# Designing a minibinder against ribonuclease H

The target is ribonuclease H from Desulfofundulus, an enzyme that cuts the RNA strand of RNA–DNA hybrids.

Target sequence: MRNACNACYVEIHCDGSHLPRNGAAYGGYEARVDGQLTRRWKGRVKAADSLEAEFQAVIRALRWAVKKGYQHVVVFTDCMALVRMVRAGARPGGKYARFIRRVAALAKLIGSVWFQWVPRERNRQADMLCRAARKYA

The site centres on the target strand carrying Trp114 and Gln116, with neighbouring strands, loops and helices. The 66-residue binder meets it with three helices and a short strand.

Starting binder: VKSPEEIVEEIIELRRRKFEKYRRKYGSGAFPKAASREYAEEVEREARRRFPGFEEEYESYSYYSR

All structures and binding outcomes here are computed, not measured. Each variant is compared with the incumbent, the best design so far, and its substitutions, always in the binder, carry forward only where stated.

## Helix contacts and the paired strand

Problem: Is the Arg16→Leu, Phe54→Trp variant predicted to bind worse than the starting incumbent?

Solution: Yes, worse. In helix 1, Leu16 still touches target Tyr9 but cannot keep the salt bridge to target Glu11. In helix 3, Trp54 only grazes target Trp114, where phenylalanine packs. Either loss could matter.

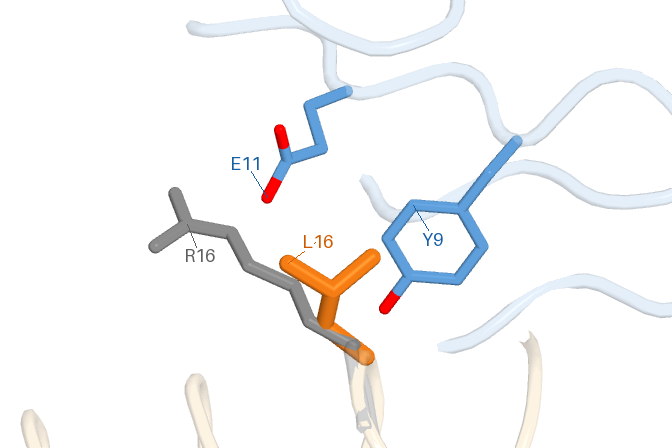
Arg16→Leu near target Tyr9 and Glu11, with the old side chain gray, the new orange and target residues blue. Each close-up shows one of several predicted models, with close polar atoms joined by dashes; a bond that most other predictions lack is treated as absent in the text.

Problem: The Glu9→Tyr, Arg23→Phe variant is predicted to bind better than the incumbent. Agree or disagree?

Solution: Disagree; it fares worse. Both helix 1 rings find packing, but the salt bridges to target Arg122 and Asp34 disappear, as does Arg23's hydrogen bond to the target Ala7 backbone. The binder also shifts position.

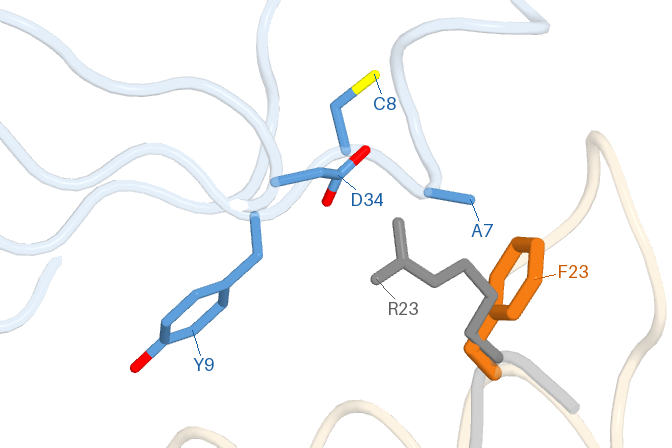
Arg23→Phe near target Ala7 and Asp34.

Problem: Tag the prediction for Glu9→Tyr with Tyr63→Trp: better, worse or tie.

Solution: Tie. Tyr9 rests against target Arg122 without the salt bridge, while Trp63, on the strand, adds contact with target Gly111. Gain and loss may cancel.

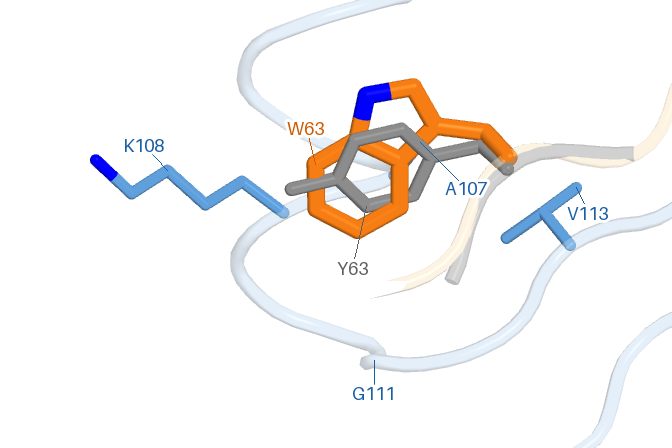
Tyr63→Trp near target Ala107, Lys108 and Gly111.

Problem: Does Arg23→Trp with Tyr58→Leu improve predicted binding?

Solution: No, it makes it far worse. Trp23 touches target Ala7 but forfeits arginine's hydrogen bond and salt bridge. Helix 3 loses backbone hydrogen bonds from positions 58 and 55 to target Gln116 and Arg87, respectively.

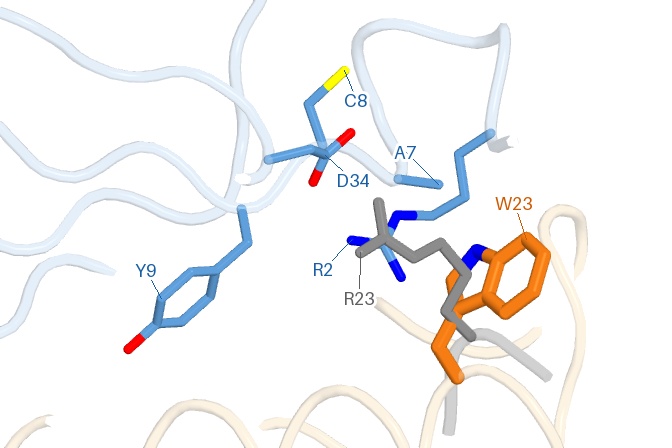
Arg23→Trp near target Ala7 and Asp34.

Problem: Is the Tyr58→Arg, Tyr61→His variant expected to bind worse than the incumbent?

Solution: Yes, worse. Position 58 again loses its bond to target Gln116. On the strand, the smaller His61 keeps its backbone pairing with target Phe115 but no longer packs against that residue.

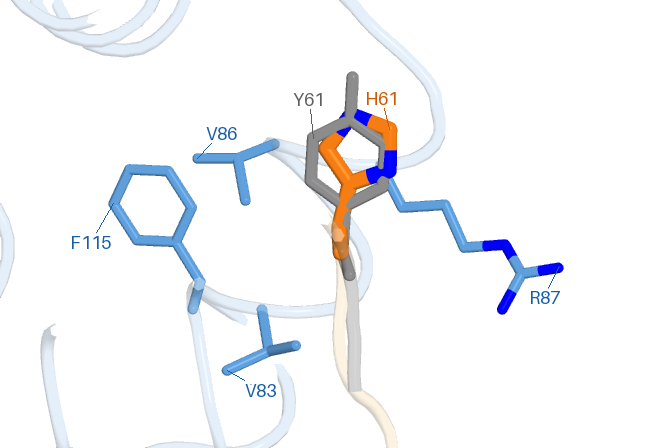
Tyr61→His near target Val86, Arg87 and Phe115.

## The first two helices and their connecting loop

Problem: Glu5→Arg with Arg16→Tyr strengthens modelled binding. Agree or disagree?

Solution: Disagree; it weakens. These helix 1 positions still touch target Pro119 and Tyr9, respectively, but neutral Tyr16 cannot form a salt bridge with target Glu11, a plausible cost.

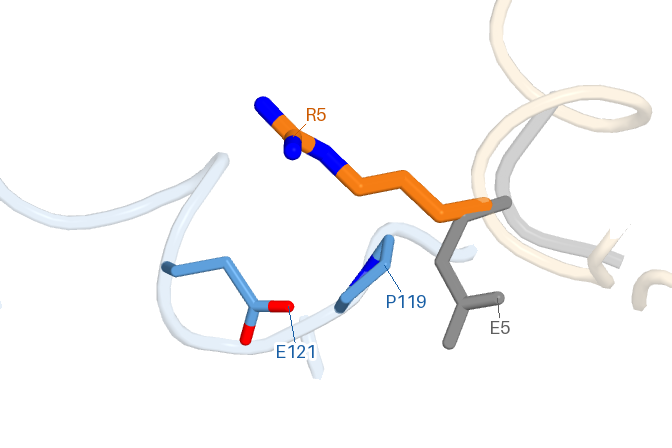
Glu5→Arg near target Pro119 and Glu121.

Problem: Is the prediction for Glu9→Gln with Phe31→Val better, worse or a tie?

Solution: Worse. Uncharged Gln9 loses the salt bridge and most contact with target Arg122. In the loop, Val31 still meets target Ala7 and His72, though with a smaller side chain.

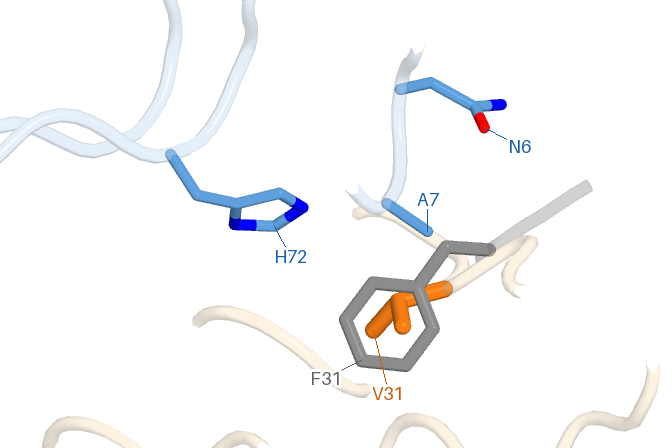
Phe31→Val near target Ala7 and His72.

Problem: Is Glu9→Arg with Arg15→Val expected to make the binder stick better?

Solution: No, far worse. Arg9 replaces attraction to target Arg122 with likely repulsion. Further along helix 1, Val15 contacts target Tyr9 and Trp114 but lacks arginine's hydrogen bond to target Gln116.

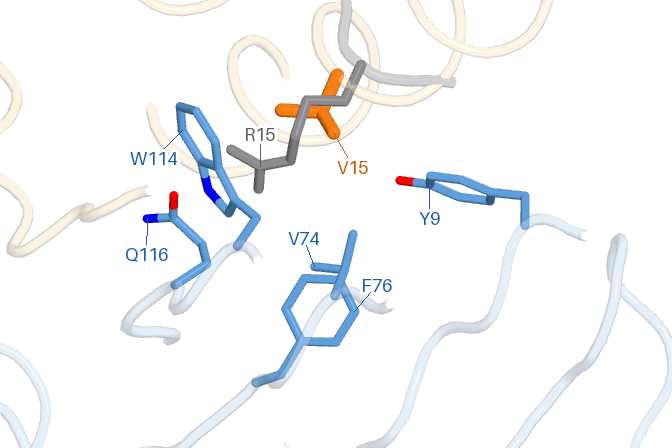
Arg15→Val near target Tyr9, Trp114 and Gln116.

Problem: Is the Val43→Leu variant predicted to bind worse than the incumbent?

Solution: Yes, worse. Val43 in helix 2 sits against target Trp114; leucine makes no lasting contact, and binder Glu44 also leaves that ring. Both side chains are hydrophobic, so shape probably matters here.

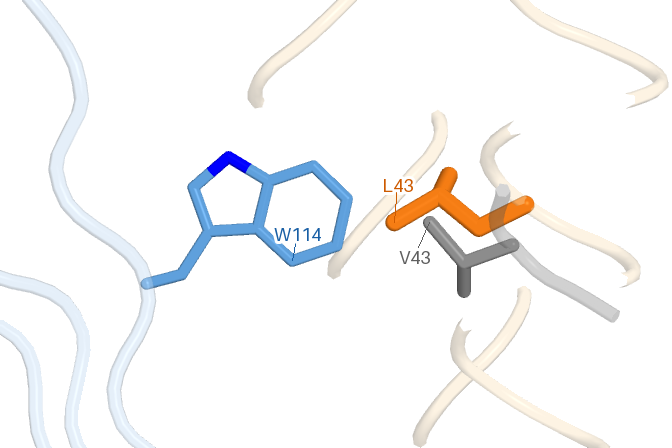
Val43→Leu near target Trp114.

Problem: Phe31→Trp with Ala40→Val improves predicted binding. Agree or disagree?

Solution: Agree, and both carry forward. Trp31 offers a larger ring to the same target residues, Ala7 and His72. In helix 2, Val40 brushes target Ser112 and Trp114, where alanine has no steady contact. Added nonpolar surface may help, but neither substitution is tested alone.

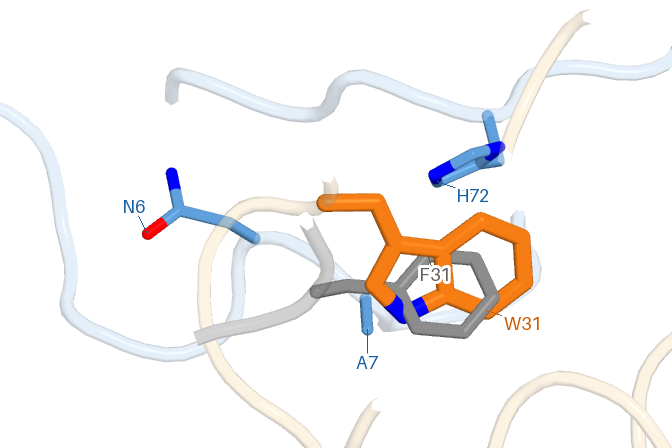
Phe31→Trp near target Asn6, Ala7 and His72.

## The loops and the strand

Problem: Tag the prediction for Arg23→Tyr with Glu59→Arg: better, worse or tie.

Solution: Worse, by a wide margin. Tyr23 loses the bridge to target Asp34 and the hydrogen bond to target Ala7. In the loop before the strand, Arg59 gives up bridges to target Arg84 and Arg87 and puts positive charge beside the former.

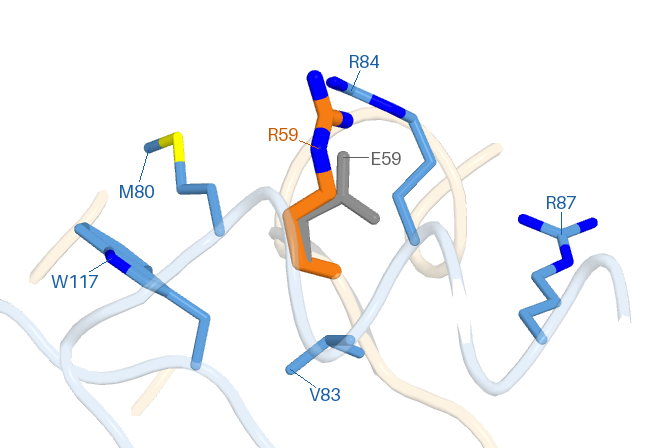
Glu59→Arg near target Arg84 and Arg87.

Problem: Does Ala30→Arg tighten modelled binding?

Solution: No, it stays roughly level. This loop position trades contact with target Asn6 for Gln71. Binder Trp31 gains a backbone hydrogen bond while binder Tyr58 and Ser60 lose theirs, perhaps an even exchange.

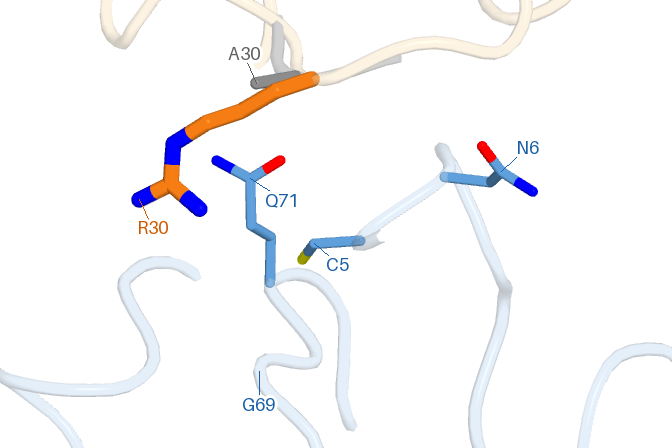
Ala30→Arg near target Asn6 and Gln71.

Problem: Is the Tyr63→Phe variant expected to bind worse than the incumbent?

Solution: No, they are comparable. Either ring lies against target Ala107 and Lys108, and backbone pairing with target Val113 persists. The hydroxyl appears dispensable.

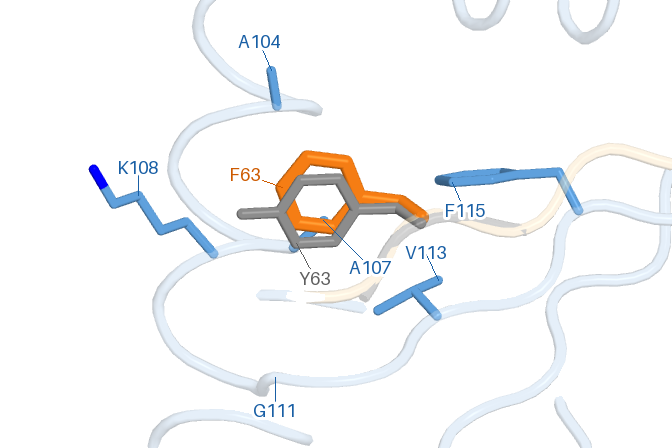
Tyr63→Phe near target Ala107, Lys108 and Val113.

Problem: The Glu59→Gly variant is predicted to bind better than the incumbent. Agree or disagree?

Solution: Agree, and it becomes the incumbent. Glycine sheds glutamate's packing and salt bridges, yet keeps the backbone bond to target Trp117 and adds one to target Gln116. Binder Glu56 gains a backbone bond to target Arg84. Glycine's flexibility may let the loop settle more favorably.

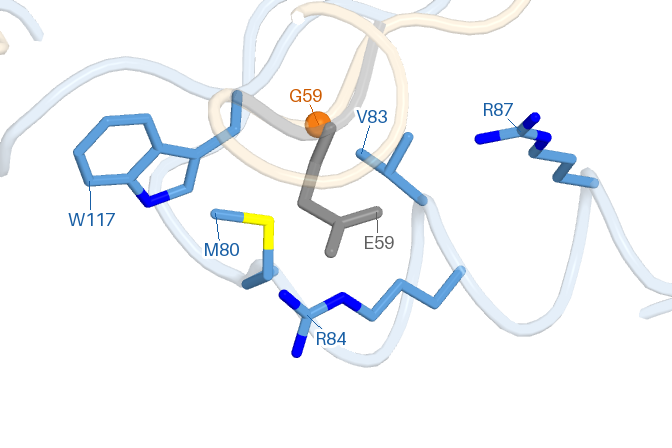
Glu59→Gly near target Arg84, Arg87 and Trp117.

## Around the target's sheet

Problem: Is the prediction for Arg15→Leu with Ala30→Arg better, worse or a tie?

Solution: Better, and both carry forward. Leu15 loses the hydrogen bond to target Gln116 but extends its packing from target Trp114 to Tyr9 and Val74, a largely nonpolar patch. Arg30 contacts target Gln71, despite nearing the positive target Arg2. Its earlier tie hints that leucine contributes, though the incumbent has since changed.

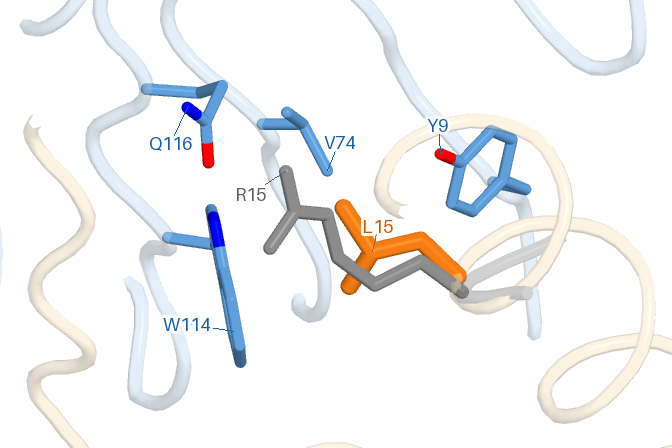
Arg15→Leu near target Tyr9, Val74 and Trp114.

Problem: Does Leu15→Asn with Arg16→Lys improve predicted binding?

Solution: No, it stays about the same. Asn15 retains only target Tyr9. Lys16 preserves the bridge to target Glu11 and avoids arginine's close approach to target Arg122, possibly offsetting the lost packing.

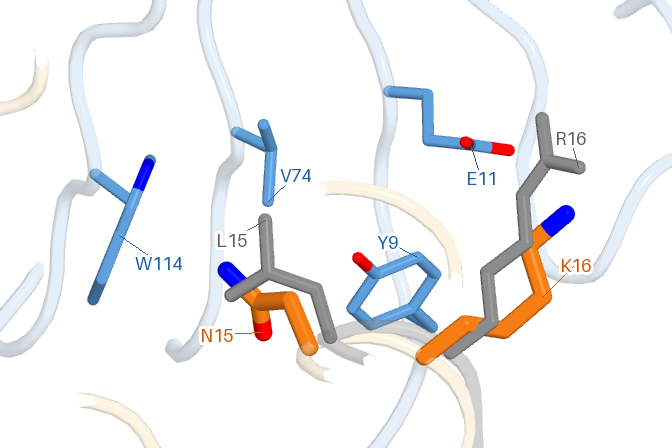
Leu15→Asn and Arg16→Lys near target Tyr9, Glu11, Val74 and Trp114.

Problem: Is the Gly59→Tyr variant predicted to bind worse than the incumbent?

Solution: Yes, worse. Tyrosine leans on target Trp114 and Gln116, but glycine's backbone bonds vanish, along with binder Glu56's bridges to target Arg84 and Arg87. Backbone geometry seems to outweigh added packing here.

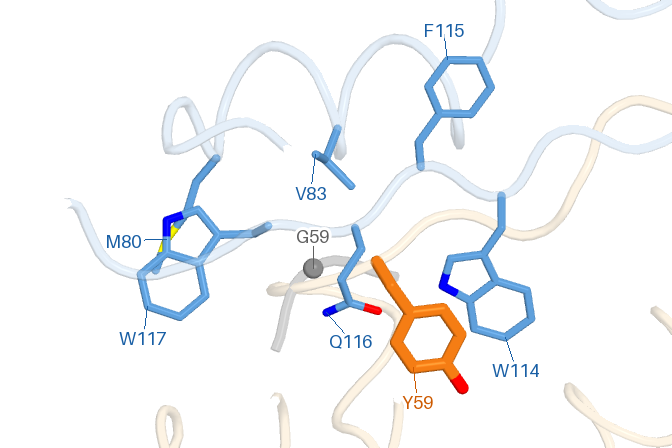
Gly59→Tyr near target Trp114, Gln116 and Trp117.

Problem: Trp31→Tyr with Ser60→Leu strengthens modelled binding. Agree or disagree?

Solution: Disagree; it weakens. Tyr31 picks up target Asn6 but loses target His72 and the backbone bond to target Gln71. On the strand, Leu60 touches target Gln116 but has no hydroxyl to hydrogen-bond with it.

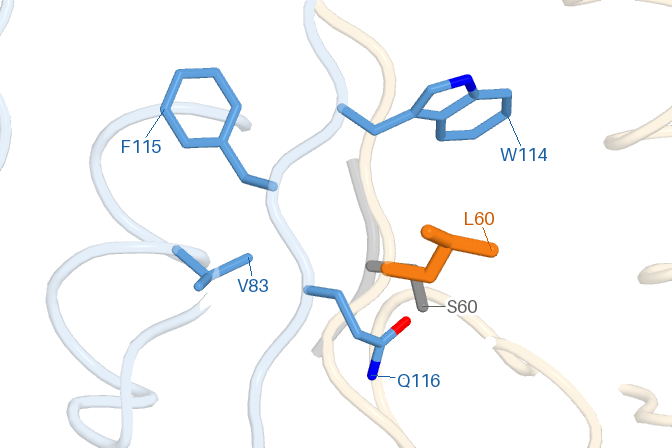
Ser60→Leu near target Trp114 and Gln116.

## The whole interface

The best design carries Arg15→Leu, Ala30→Arg, Phe31→Trp, Ala40→Val and Glu59→Gly. It is predicted to bind far better than the start, with a confidently modelled interface.

Final binder: VKSPEEIVEEIIELLRRKFEKYRRKYGSGRWPKAASREYVEEVEREARRRFPGFEEEYGSYSYYSR

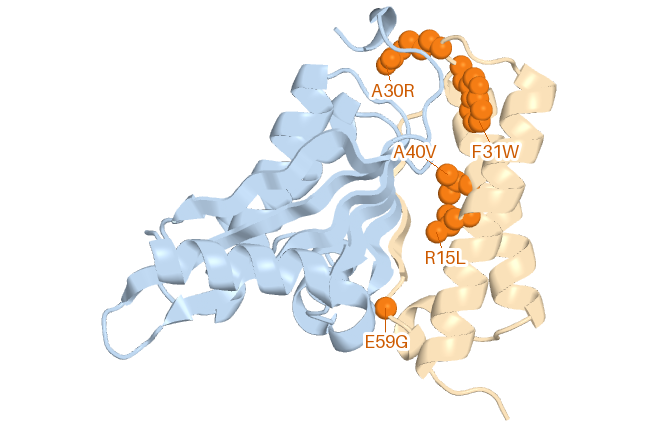
The final complex, with the target pale blue, the binder pale orange and side chains that differ from the start as orange spheres.

The predictions favor well-fitted nonpolar side chains around target Trp114: binder Leu15, Val40, Val43 and Phe54. Valine over leucine at 43 is the clearest preference, while position 15 tolerates asparagine alongside Lys16. The favored design also sets aromatic Phe19 and Trp31 against target Ala7 and His72.

Along the target's strand, the predictions favor backbone pairing, with glycine at binder position 59, a small hydrogen-bonding serine at 60, tyrosine at 61 and an aromatic ring at 63.

They also favor an acid at binder position 9 and bases at 16 and 23, facing target Arg122, Glu11 and Asp34, although that evidence comes from paired substitutions. The changes to avoid are positive charge at 9 or 59 beside the target's arginines, aromatic replacements for Arg23, and extra bulk that costs backbone hydrogen bonds.